The target is a hemolysin-related protein containing CBS domains, from Pseudomonadota.

Target sequence: MNTGDIQGLVTVEDILEEIVGDFTTSMSPTLAEEVTPLNDGTVIIDGSANVREINKAFNWHLPEDEARTVNGIILEALEEIPVPGTRVRIEQYDIDILDVQDNMIKQVKVMPVKSLRESVAE

Starting nanobody, numbered sequentially along the chain: QVQLQESGGGLVQAGGSLRLSCTTSGRTFGLQAVSWFRQAPGEEREFVGAIIVYSGRTYYADSVKGRFTISRDNAKNTFYLQMNSLKTEDTAVYYCAADEYIIIGPRAGEYEYWGQGTQVTVSS

All structures and binding changes here are computed predictions, not measurements.

## Variant 1

Is the Y101V/I102V variant predicted to bind more strongly than the starting design?

Prediction: No, it is a far weaker binder. In the starting CDR3 loop, Y101 lies against target R87, V88 and D94 and hydrogen-bonds to D96. Binder I102 touches target L78 and V88 and pairs its backbone with R87 and R89. With two valines, no reliable complex emerges, perhaps because they cover too little of these strands.

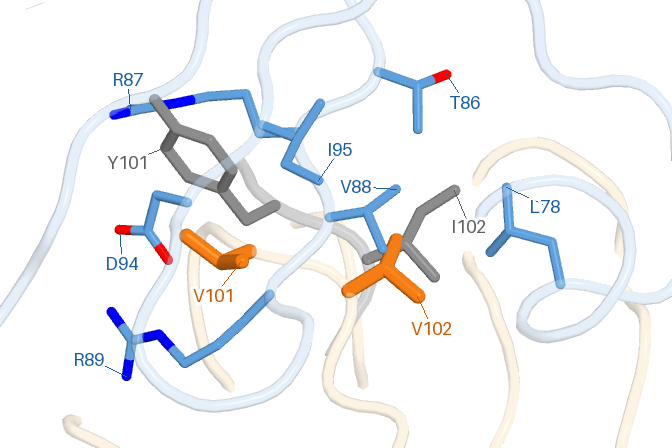
Y101V/I102V near target L78, R87, V88 and D94, with old side chains gray, new ones orange and target residues blue. Only one of the repeated predictions is pictured each time, with dashes for its possible hydrogen bonds; the text counts only contacts that most of the models share.

## Variant 2

In which direction does I52N shift predicted affinity?

Prediction: Sharply downward. Binder I52, in CDR2, only grazes target E80, yet the variant cannot be placed with confidence. That slight contact does not explain the drop.

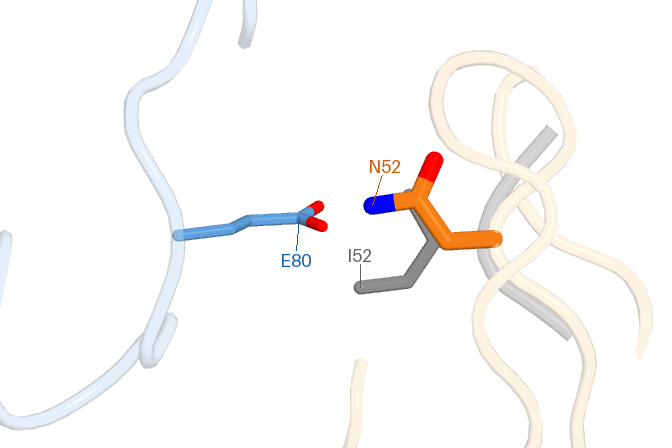
I52N beside target E80, overlaid on the earlier design's pose.

## Variant 3

Does S55D/R107K improve modelled binding?

Prediction: No, it makes binding worse. Binder S55 and Y54 lose their hydrogen bonds to target E80, and Y54 leaves target P82. Binder K107 gains a salt bridge to target E91, where R107 has no lasting contact. Repulsion between the new aspartate and E80 may outweigh that gain.

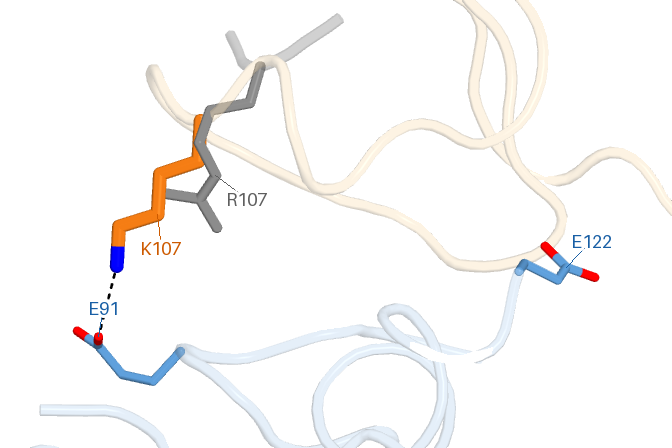
R107K with target E91 and E122.

## Variant 4

Where does Y54T/S55G/Y59F/E100D land relative to the best design so far, still the starting one?

Prediction: On par. Binder positions 54 and 55 give up hydrogen bonds to target E80, and F59 lacks the hydroxyl that bonds to target L78's backbone. Binder position 100 trades its salt bridge with target R87 for a backbone hydrogen bond. Binder G30 gains one to R87 too, while Q32 loses its bond to target G85. The new bonds may offset the losses.

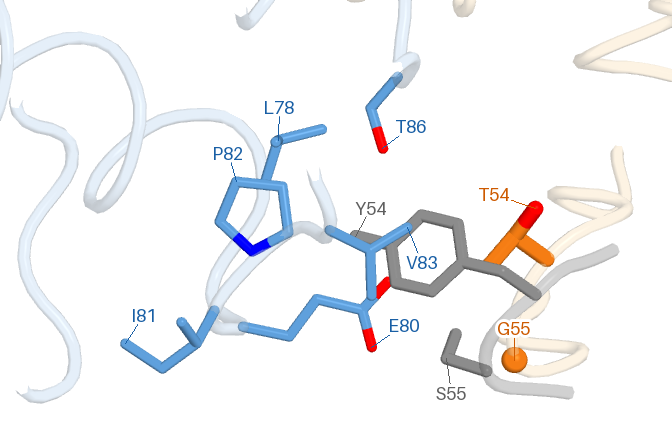
Y54T/S55G near target E80, P82, V83 and T86.

## Variant 5

Briefly, what does Q32Y/Y101Q/I102Y/I104N do to predicted binding?

Prediction: It impairs it severely. Originally, binder Q32 hydrogen-bonds to the backbone of target G85 and R87, while Y101, I102 and I104 surround target V88. The variant has no dependable binding arrangement. Polar replacements may suit that nonpolar patch poorly, but no mutation is isolated.

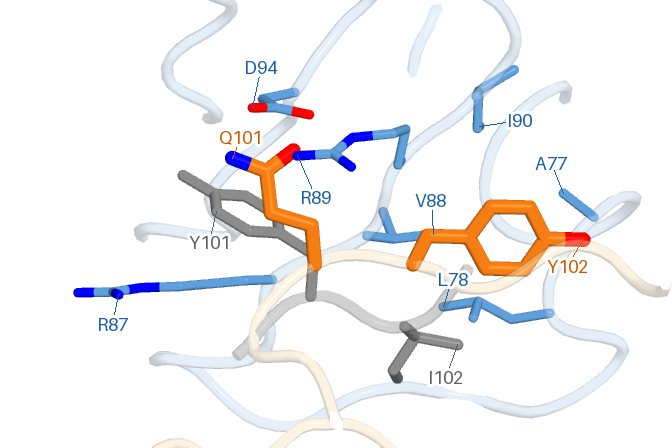
Y101Q/I102Y overlaid on the earlier pose, near target L78, R87, V88 and D94.

## Variant 6

True or false: Q32Y/R57D is expected to bind less tightly than the best design so far.

Prediction: True, far less tightly. Binder R57 normally forms a salt bridge with target E79, rests against E80 and bonds to L78's backbone. No convincing complex remains. Aspartate plausibly repels the two glutamates, although replacing binder Q32 could also contribute.

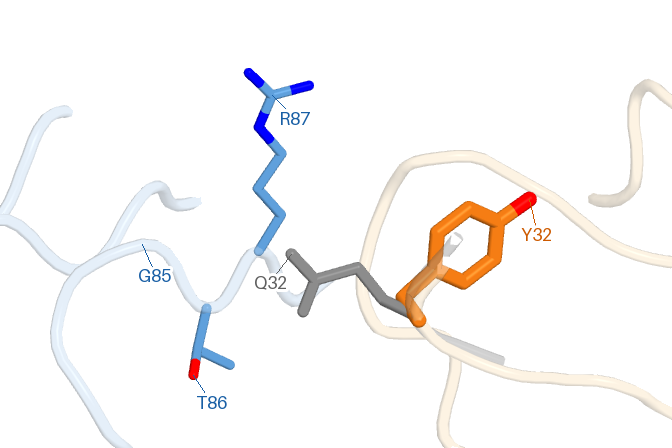
Q32Y overlaid on the earlier pose, with target G85, T86 and R87.

## Variant 7

Is E100D/Y101T/I102W/R107G predicted to be a stronger binder?

Prediction: No, it is much weaker. The mutations replace the binder's salt-bridge partner for target R87 and two residues covering V88, and the modelled placement becomes uncertain. Threonine may be too small and tryptophan too bulky, though their effects cannot be separated.

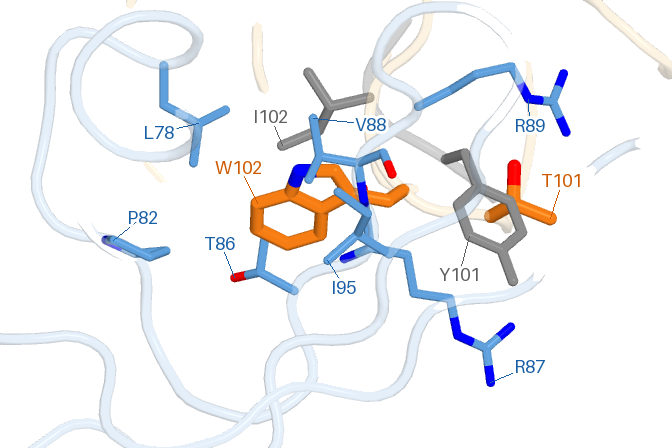
Y101T/I102W overlaid on the earlier pose, near target L78, R87, V88 and R89.

## Variant 8

Which way does E110G move computed affinity?

Prediction: Upward; affinity likely rises. Binder E110 only brushes target R89, whereas G110 makes a backbone hydrogen bond to it. Glycine's flexibility may let CDR3 settle more comfortably. E110G is carried forward.

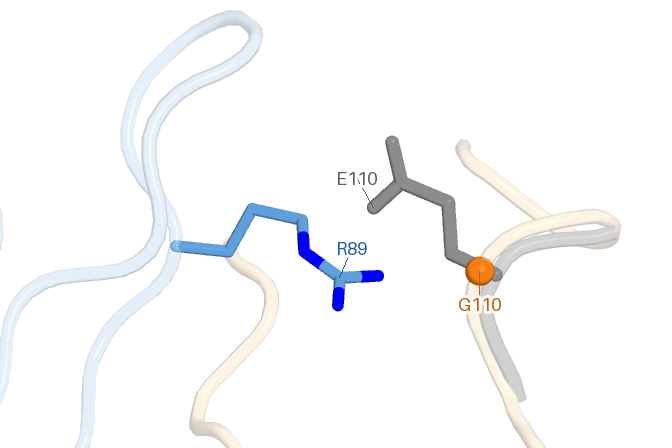
E110G beside target R89.

## Variant 9

Does adding I52N/Y54N/Y101F/R107E improve predicted binding?

Prediction: Yes, and all four mutations are kept. Binder N52 gains a hydrogen bond to target E80 as position 54 lets go of it. Binder F101 retains the ring's packing but cannot bond to target D96. Binder Y59 settles against target L78, while I104 leaves target A77.

The gain comes even though binder E107 replaces a salt bridge to target E91 with a like charge. I52N, so damaging alone in variant 2, appears to depend on its surroundings.

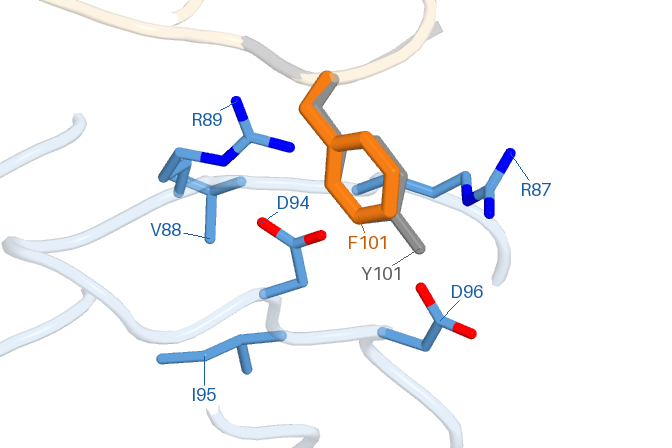
Y101F with target R87, V88, D94 and D96.

## Variant 10

Where does I102N/I103E/G109H/G110F land against the best design so far?

Prediction: Far below it. Beforehand, binder I102 contacts target L78 and V88, I103 and G110 engage target R89, and G109 hardly reaches the target. Afterward there is no trustworthy complex. Making both isoleucines polar probably removes useful packing, and replacing the glycines may constrain the loop.

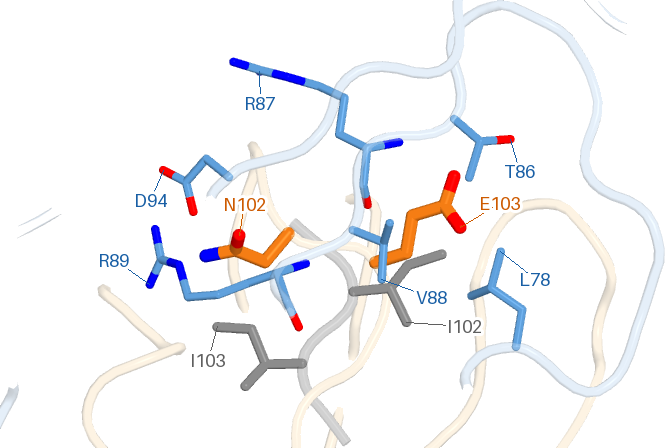
I102N/I103E overlaid on the earlier pose, near target L78, V88 and R89.

## Variant 11

In brief, how does Q32E/N52Y/R57Y/E107F affect modelled binding?

Prediction: It impairs it greatly. Binder E32 loses the bond to target G85, Y52 switches from target E80 to L78, and Y57 offers target E79 a hydrogen bond instead of a salt bridge. Binder F107 makes no stable contact. The nanobody shifts, gaining contacts through I104 but losing those of Y59 and G110. Removing the positive charge at 57 is one plausible cause.

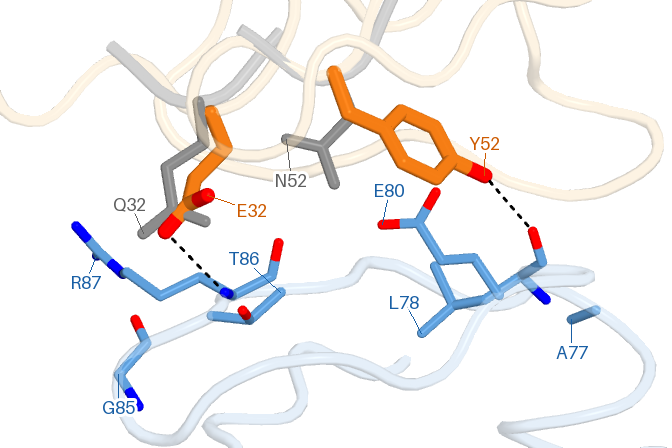
Q32E/N52Y with target L78, E80, G85 and R87.

## Variant 12

True or false: R57K/F101Y is predicted to bind less tightly than the best design so far.

Prediction: False; it binds more tightly, and both mutations are retained. Binder K57 preserves arginine's packing and its salt bridge to target E79. Binder Y101 regains the hydrogen bond to target D96. The restored hydroxyl is a likely contributor, but neither mutation is tested alone.

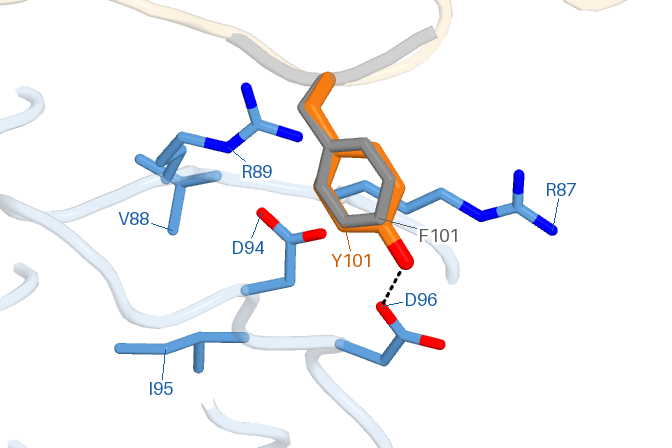
F101Y with target R87, V88, D94 and D96.

## Variant 13

Is Y59L/E100Y expected to be a stronger binder?

Prediction: No, it is far weaker. Binder L59 loses tyrosine's hydrogen bond and packing with target L78, and Y100 merely skims target R87 where glutamate forms a salt bridge. Binder Q32 also releases target G85, although I104 gains packing. Variant 4 tolerates similar losses, so the particular replacements or their context may matter.

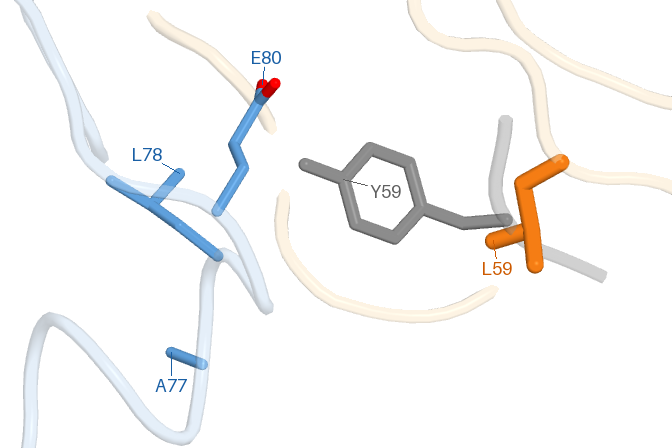
Y59L near target A77, L78 and E80.

## Variant 14

Predict the direction in which N52R/S55T/Y101R/G110E shifts affinity.

Prediction: Downward; affinity likely drops steeply. Binder positions 52 and 55 lose their hydrogen bonds to target E80, and R101 sits near the like charges of target R87 and R89. The nanobody moves, and its Q32 loses both bonds to the target backbone. New contacts, including salt bridges from binder R101 to target D94 and binder E110 to target R89, apparently cannot compensate.

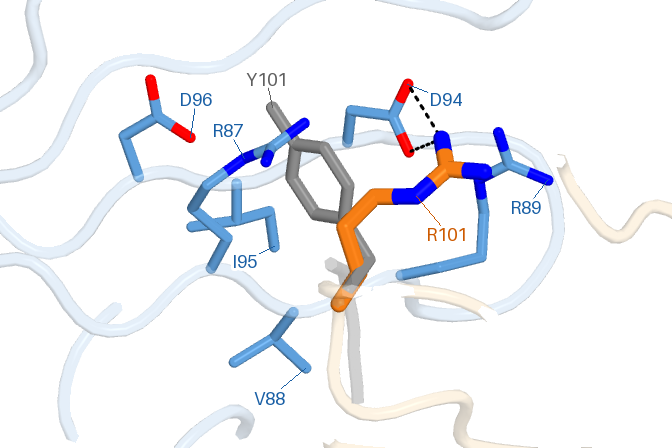
Y101R with target R87, R89 and D94.

## Variant 15

Does Y101K improve computed binding?

Prediction: No, it makes binding far worse. Binder K101 loses tyrosine's contacts with target V88, D94 and D96 and brings positive charge beside R87. The nanobody shifts, adding a backbone bond from its I104 to target R89. This single mutation shows that position 101 matters, probably through both ring packing and charge.

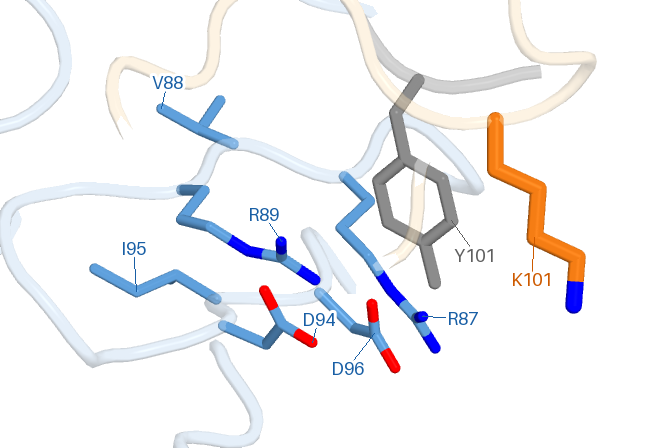
Y101K with target R87, V88, D94 and D96.

## Variant 16

Where does S55T/K57R/E100R/Y101I land relative to the best design so far?

Prediction: Far below it. All four replaced residues form hydrogen bonds or salt bridges with the target, and the variant finds no reliable placement. Binder R57 is tolerated earlier, so likelier causes are R100 repelling target R87 and the missing ring at 101.

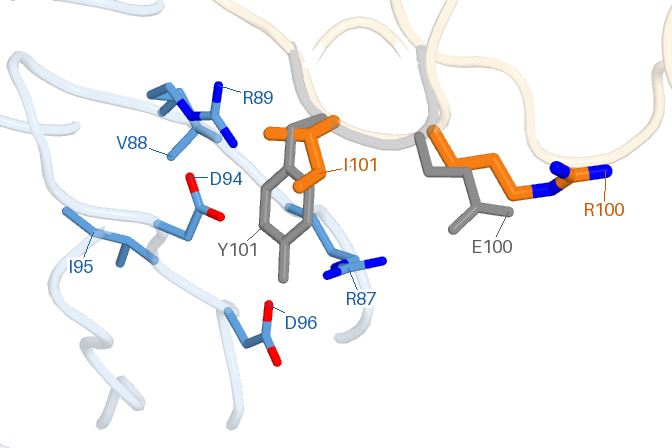
E100R/Y101I near target R87, V88, D94 and D96.

## What the target favors

The best design overall is variant 12, predicted to bind far better than the start. It carries I52N/Y54N/R57K/R107E/E110G.

Final sequence: QVQLQESGGGLVQAGGSLRLSCTTSGRTFGLQAVSWFRQAPGEEREFVGAINVNSGKTYYADSVKGRFTISRDNAKNTFYLQMNSLKTEDTAVYYCAADEYIIIGPEAGGYEYWGQGTQVTVSS

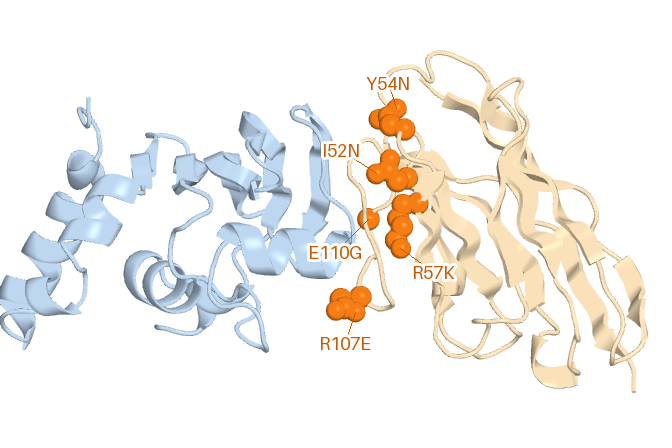
The final complex, with the target pale blue, the binder pale orange and side chains that differ from the start as orange spheres.

Along the target's strands, the predictions favor an aromatic residue at binder position 101, preferably tyrosine to reach target D96. They also favor binder I102 covering target L78 and V88, with I103 against target R89. Binder Q32 bonds to the target backbone, an acidic residue at 100 complements target R87, and glycine is preferred to glutamate at 110.

At the target's acidic E79 and E80 loop, the favored binder has a positive residue at 57 and small, neutral hydrogen-bond donors at 52 and 55, although N52 succeeds only alongside other mutations. Binder Y59 holds the neighboring target L78.

The predictions argue against a positive charge at binder position 101. Less directly, because the mutations come in groups, they disfavor other nonaromatic residues there, replacing I102, arginine at 100, and acidic residues at 55 or 57.